The target is bacterial holo-[acyl-carrier-protein] synthase, the enzyme that attaches a phosphopantetheine arm to acyl carrier protein. The site is formed mostly by helices and adjoining loops, and mixes hydrophobic side chains with charged ones. The binder is a 116-residue nanobody, numbered sequentially along the chain and not by an antibody scheme. All structures and binding effects here are computed predictions, not experimental findings.

Target sequence: MIAGIGTDIVEVDRVASKLQKGDDFLKHVFSEEEIAYCSRQKNPAIHYAARWAVKEAYLKAAGVDFIGNHKLSCIGIKNELNGKPFIVLSGREADLFEQRQYKCIHVSISHTTQYAVAYVVIESER

Starting nanobody: QVQLQESGGGLVQPGGSLRLSCAASGDISTIYFMGWYRQSPGKQRELVATIFRDGDTEHVYSVKGRFTISRENAKNAWYLQMNSLKPEDTGVYYCHAFMSGFDFSWGQGTQVTVSS

Predicted structure:
Amino acid sequence: MIAGIGTDIVEVDRVASKLQKGDDFLKHVFSEEEIAYCSRQKNPAIHYAARWAVKEAYLKAAGVDFIGNHKLSCIGIKNELNGKPFIVLSGREADLFEQRQYKCIHVSISHTTQYAVAYVVIESER
Amino acid sequence: QVQLQESGGGLVQPGGSLRLSCAASGDISTIYFMGWYRQSPGKQRELVATIFRDGDTEHVYSVKGRFTISRENAKNAWYLQMNSLKPEDTGVYYCHAFMSGFDFSWGQGTQVTVSS
Repeated sequence: MIAGIGTDIVEVDRVASKLQKGDDFLKHVFSEEEIAYCSRQKNPAIHYAARWAVKEAYLKAAGVDFIGNHKLSCIGIKNELNGKPFIVLSGREADLFEQRQYKCIHVSISHTTQYAVAYVVIESER
Repeated sequence: QVQLQESGGGLVQPGGSLRLSCAASGDISTIYFMGWYRQSPGKQRELVATIFRDGDTEHVYSVKGRFTISRENAKNAWYLQMNSLKPEDTGVYYCHAFMSGFDFSWGQGTQVTVSS
């Protein structure tokens, strides 16, 4: 049964301009693993934008307020060997997912040089 | 769109105290977390403290136990209480908000000078 659906689209240029400010805020948004992965890519901003879009899409799908008990860095993405993305929750976000008795999370990501978009579906037992 | 304005800076003797204020206006419901940063003369801006929407706080080691970040939701304001000030705390202090849409805002800064 579908518990929630969320989508988000973000401009890559917006992400790129904020990354160039050299601010410490990134560690509050992205995990160390995510920062390492994105920073080694040829166009880091595309990869950061995709991960940001996933985080916002997930929160919309989960039906939580933007202003709540979130740790953004605890909503992550990994890829299967075939390149298929999947969401990995940790810490507080994993606890909330379990408390709501959600079953699994589906994600699809697409981007151009200008935009990143994510689509998230959460399934539950009910 | 969030706009931030700092106040409360000034000249103080070593060992003294100041309370910085950051007033926010605009779409403040979109803020994920707020922080205070400082920039000492000739140095890069550095994080001092962060407060999250759930009330969790983090302070860098050099100010832990001396500085406290807090908020007052009724006034849309955030504070940095600075006690036991040292000359090395001298600098321009900025508040910073990170919000939805992968966006952030900085205030214009308030000068803190701790005389030696």

Each design makes one or more swaps in the working design, which is the best nanobody so far and initially the starting one.

Design 1 pairs S29R in CDR1 with F104M in CDR3. S29 only grazes target I67, while F104 rests against target K18, K21 and F25. After these swaps, the binder is predicted to gain affinity, and this becomes the working design. R29 forms a salt bridge with target D65, lies against F66 and makes a main-chain hydrogen bond with I67. M104 keeps target K18 and F25, and binder D54 gains a salt bridge to target K71. The arginine's reach into the target loop is a plausible cause, though the swaps are not tested separately.

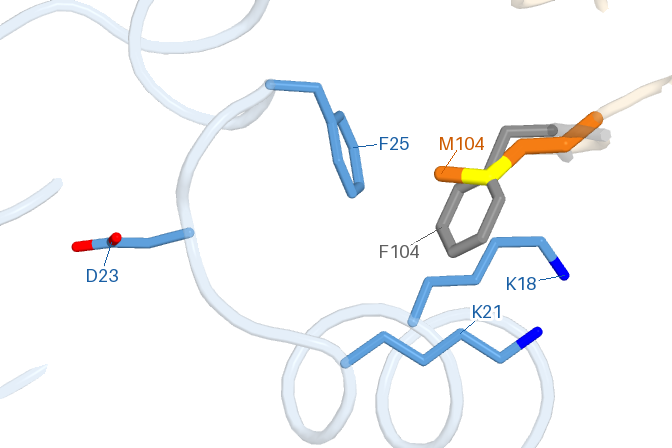
F104M beside target K18, K21 and F25, with the old side chain in gray, the new one in orange and target residues in blue. Throughout, dashed lines are the polar contacts of just the one model drawn; some don't hold up in repeat predictions, and the text doesn't count them.

Design 2 makes G101Y in CDR3, where the glycine backbone hydrogen-bonds to target E56. It would seem that this swap leaves predicted affinity much lower. Y101 keeps that bond but adds no contact, and binder D54 loses its bridge to target K71. The position may lack room for a ring, or need a backbone shape that glycine adopts more easily.

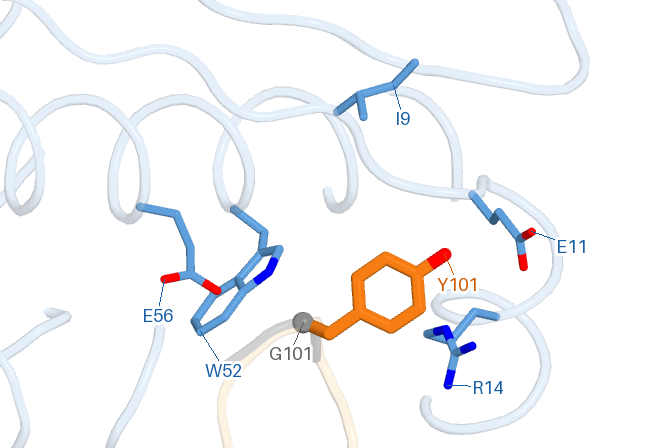
G101Y with target R14, W52 and E56.

Design 3 combines R29L with R53I in CDR2. R29 engages target D65, F66 and I67, while R53 lies along target F66, G68 and N69 and hydrogen-bonds to N69. In this variant, the binder's modelled hold on the target is weaker. L29 retains only target F66, and I53 only G68. This target loop probably prefers long side chains with polar ends, although either swap could account for the loss.

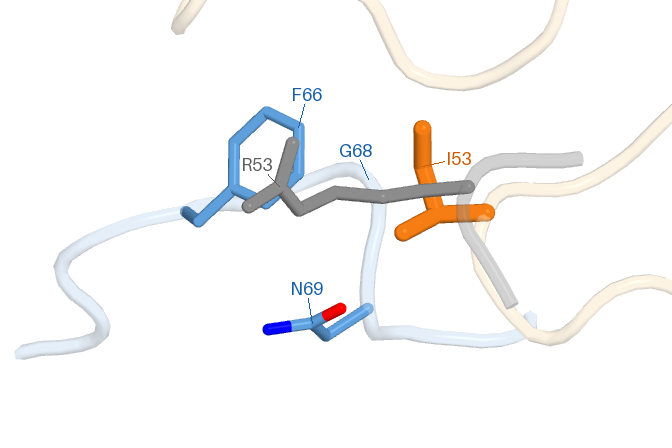
R53I with target F66, G68 and N69.

Design 4 makes S100Y and M104F in CDR3. S100 brushes target W52, E56 and I67, and M104 sits against target K18 and F25. Judged against the working design, the variant's hold is predicted to be looser. Y100 leans on target E56, and the restored F104 adds target K21. These added contacts do not explain the loss, and it cannot be assigned to one swap.

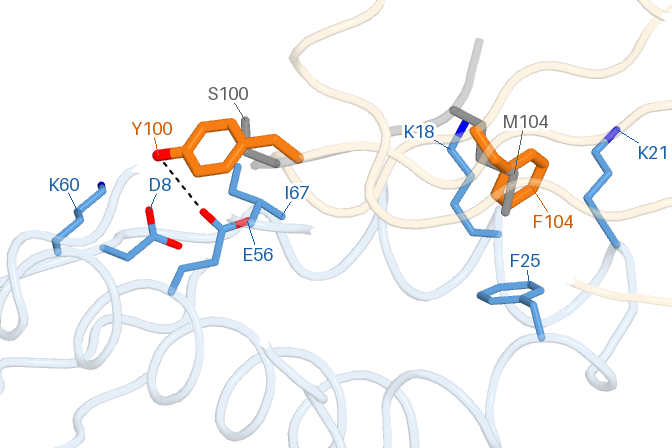
M104F and S100Y with target K18, K21, F25, E56 and I67.

Design 5 joins F52I in CDR2 with G101A. F52 contacts target H28, and G101 has its backbone bond to target E56. The computed outcome is a strongly destabilized complex. No reliable binding arrangement emerges, so there are no new contacts to read. Removing the ring beside H28 and adding a methyl group at binder position 101 are both possible causes.

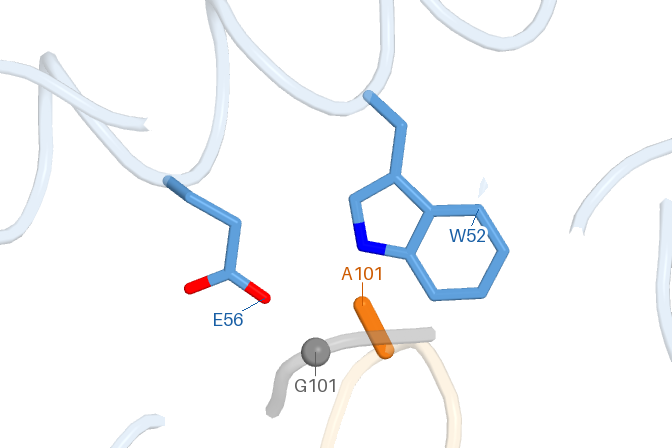
G101A with target W52 and E56.

Design 6 makes F52W and D56E in CDR2. F52 lies against target H28, and D56 forms a salt bridge with target K71. After these swaps, the binder is expected to show a gain in affinity, and both are carried forward. Binder W52 spans target H28 and K71, while binder E56 lies along K71 and pairs with both it and target R92. Backbone hydrogen bonds appear from binder R53 to target G68 and from binder G101 to target R14, while salt bridges from binder D54 to K71 and from binder D103 to R14 disappear. Each swap keeps its chemistry and extends its reach, which may be why the pair helps.

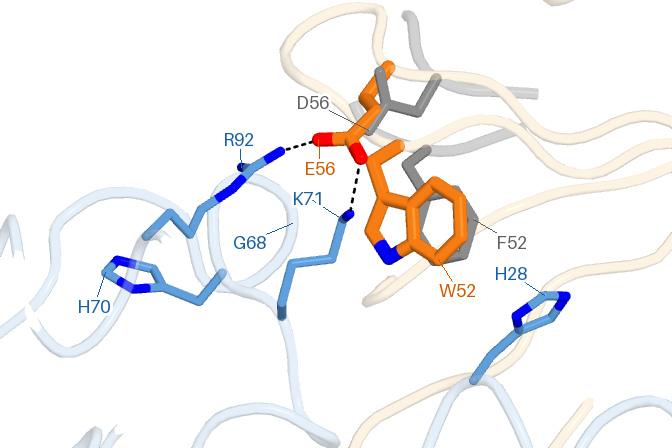
F52W and D56E with target H28, K71 and R92.

Design 7 pairs F33Y in CDR1 with D103T in CDR3. F33 rests on target H28 and V29, whereas D103 hardly reaches target K18. The prediction is that these swaps leave affinity far lower. Y33 contacts target F25 instead, and T103 only skims target R14, which binder F102 now touches. Binder L47 loses target D24, and binder R53 loses its backbone bond to target G68. The new ring hydroxyl may fit poorly on a largely nonpolar patch, but this design alone cannot separate the swaps.

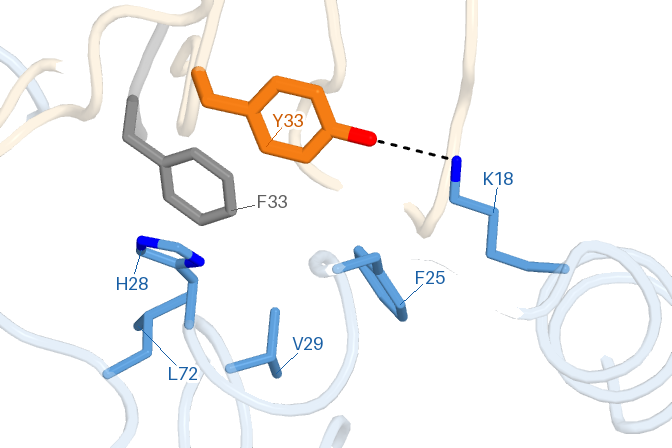
F33Y with target K18, F25, H28 and V29.

Design 8 makes I31Y and Y32W in CDR1. I31 lightly touches target I67 and G68, while Y32 nestles among target W52, L59, I67 and L72 and hydrogen-bonds to target E56. In this variant, the predicted hold is much weaker. Y31 finds no lasting contact, and W32 meets target W52, L59 and F66 without the hydrogen bond. Contacts also shift elsewhere, with binder L47 trading target D24 for H28. Losing the tyrosine's fit at position 32 is a likely contributor, though I31Y may share the blame.

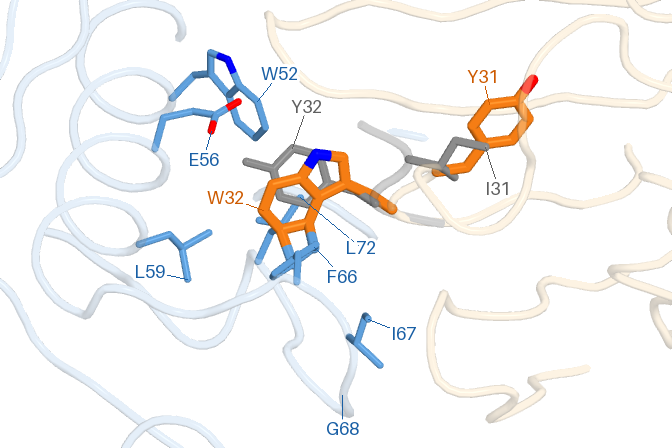
Y32W and I31Y with target W52, E56, L59, F66 and I67.

Design 9 makes S100P, at a serine in only marginal contact with target W52, E56 and I67. Judged against the working design, the modelled hold is far looser. P100 still grazes target W52 and E56. Over in CDR2, binder W52 loses target K71, and binder R53 gives up target N69 and its G68 backbone bond while gaining I67. Proline restricts the backbone and removes an amide hydrogen, so it may reshape CDR3 and alter how the nanobody sits.

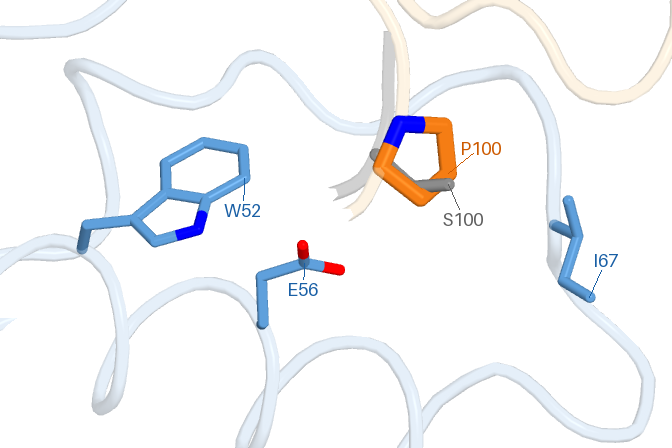
S100P with target W52, E56 and I67.

Design 10 makes F33Y alone, changing the ring that lies on target H28 and V29. The predicted outcome is a severely destabilized complex. The nanobody can no longer be placed on the target with confidence. F33Y is therefore harmful without D103T, perhaps because its hydroxyl is crowded or buried without a partner.

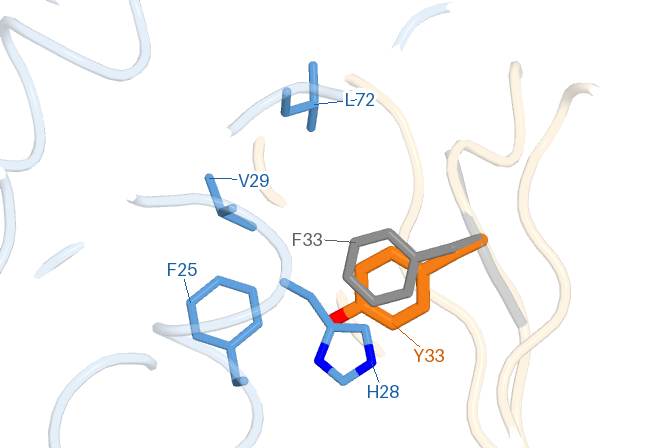
F33Y with target F25, H28, V29 and L72.

Design 11 combines Y32R and R53K. Y32 touches target W52, L59, I67 and L72 and bonds to target E56, while R53 runs along target F66, G68 and N69. After these swaps, the binder is predicted to show a large loss in affinity. R32 forms a salt bridge with target E56 and touches F66 and L72, while K53 contacts only target I67. Binder G101 loses its bond to target E56. The new charge pair apparently cannot make up for what the swaps remove.

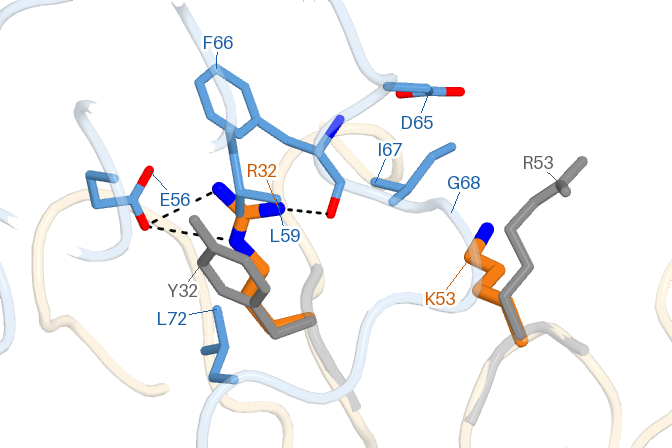
Y32R and R53K with target E56, F66, I67 and L72.

Design 12 makes G101N, where the glycine backbone now bonds to target R14 and E56. It would seem that this leaves computed affinity far lower. No trustworthy bound structure results. With tyrosine also disfavored, the likely problem is having a side chain here at all, and the design containing alanine is consistent with that.

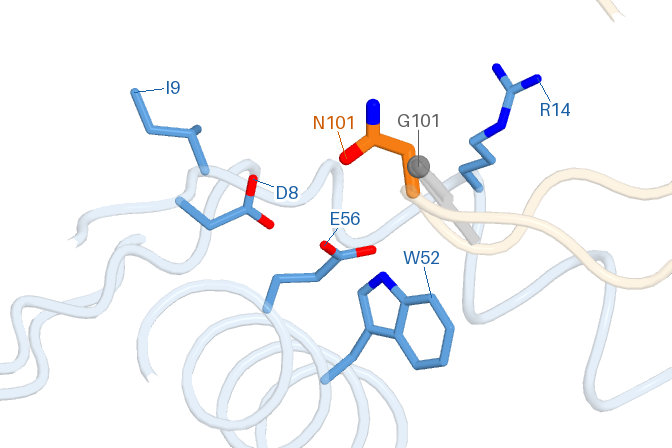
G101N with target D8, R14, W52 and E56.

Design 13 makes Y32R alone, replacing the tyrosine that bonds to target E56 amid W52, L59, I67 and L72. In this variant, the expected hold is much weaker. R32 again pairs with target E56 and touches F66 and L72, and binder G101 again loses its bond to that glutamate. Binder R53 loses target F66, while binder D103 gains salt bridges to target R14 and K18. Y32R is thus damaging without R53K. Together with the Y32W design, this suggests that the spot suits tyrosine's particular combination of ring and hydroxyl.

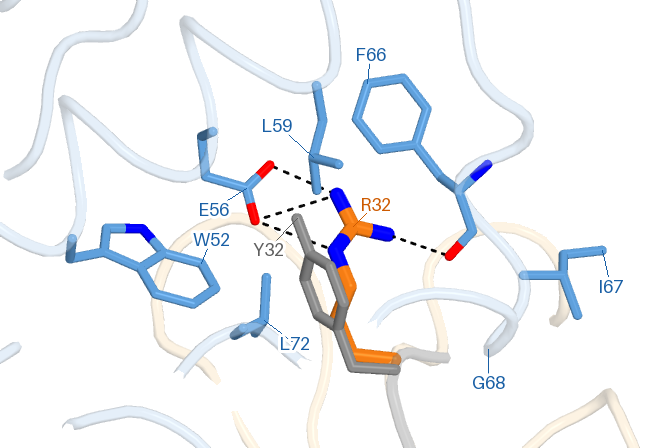
Y32R with target W52, E56, L59, F66 and L72.

Design 14 makes M104T, where methionine lies against target K18 and F25. Judged against the working design, the predicted hold is looser. T104 touches the same residues, but target F25 loses binder F102 and gains binder H96. Target R14 trades binder G101 for D103, and binder R53 no longer lies against target N69. A short, polar side chain probably covers this patch less well than methionine does.

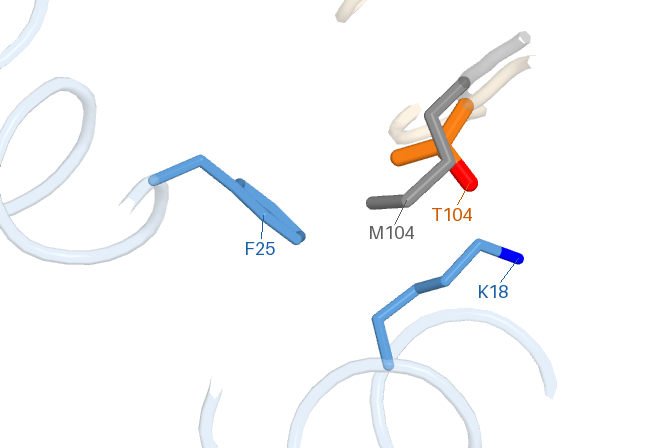
M104T with target K18 and F25.

Design 15 makes E58W in CDR2, where the glutamate scarcely touches target K27 and H28. The computed outcome is a more stable complex, and the swap joins the working design. W58 rests on target D24 and H28. Binder I28 and R29 gain contact with target F66, and R29 recovers its bridge to D65, while binder L47 and R53 lose their backbone bonds to target D24 and G68. The large ring probably covers underused surface, and removing a negative charge near D24 may also help.

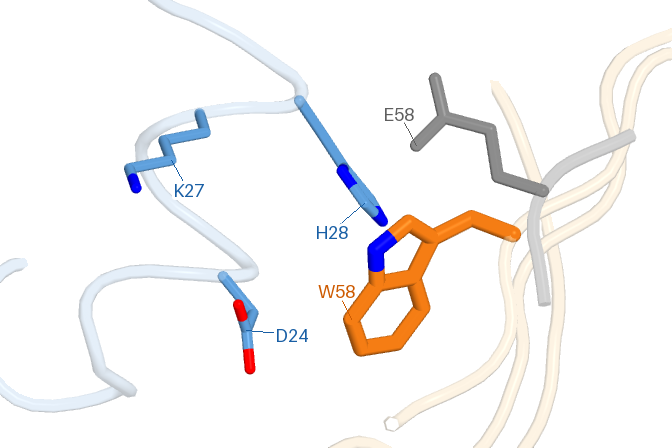
E58W with target D24, K27 and H28.

Design 16 makes F102Y and M104E in CDR3. F102 is surrounded by target R14, V15, K18, F25, F30 and W52, and M104 now touches target K18, K21 and F25. After these swaps, the binder is predicted to lose affinity relative to the working design. Y102 keeps only target V15, K18 and W52. E104 loses target F25 but forms a salt bridge with K21, which also gains a hydrogen bond from binder Y37. The added polar contacts seem not to repay the lost hydrophobic ones, though neither swap is isolated.

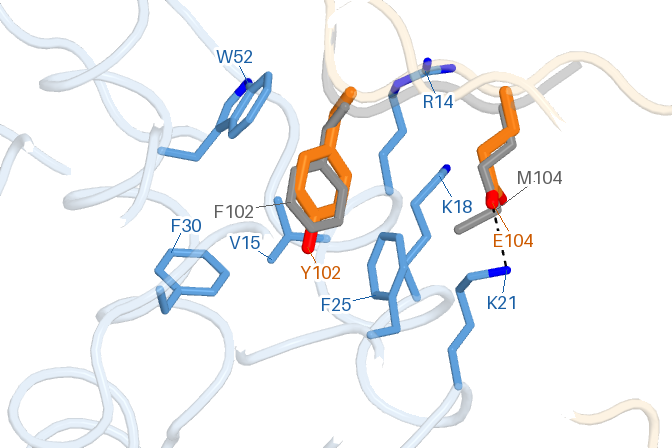
F102Y and M104E with target V15, K18, K21, F25, F30 and W52.

The best overall is design 15, which carries S29R, F52W, D56E, E58W and F104M. It is predicted to bind far better than the starting nanobody, and its interface is modelled with confidence.

Final nanobody: QVQLQESGGGLVQPGGSLRLSCAASGDIRTIYFMGWYRQSPGKQRELVATIWRDGETWHVYSVKGRFTISRENAKNAWYLQMNSLKPEDTGVYYCHAFMSGFDMSWGQGTQVTVSS

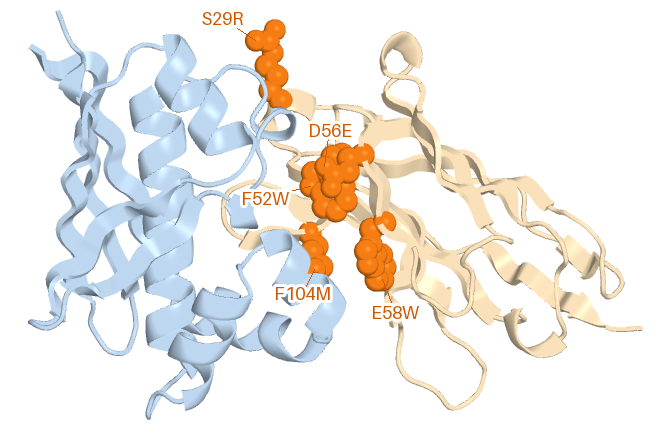
The whole final complex, with the target in pale blue, the binder in pale orange and side chains that differ from the start as orange spheres.

For this target, the predictions favor a binder with an aromatic core: Y32, F33, F98 and F102, which together cover target F25, V29, F30, W52, L59 and L72. Binder position 32 suits tyrosine, which also bonds to target E56, whereas position 33 suits phenylalanine without the hydroxyl. The case for F102 rests on its contacts and a paired swap, and that for F98 on contacts alone. In CDR3, the predictions also favor glycine at 101, serine over proline at 100, and a long nonpolar side chain such as methionine at 104.

Around that core, they favor tryptophans at binder positions 52 and 58 beside target H28, arginines at 29 and 53 along the target stretch from D65 to N69, and acidic residues at 54 and 56 facing target K71 and R92. Of these, only W58 is supported by a single swap. They argue against adding a side chain at 101, stiffening the backbone next to it, or giving up hydrophobic contact at 32 or 104 in exchange for a salt bridge.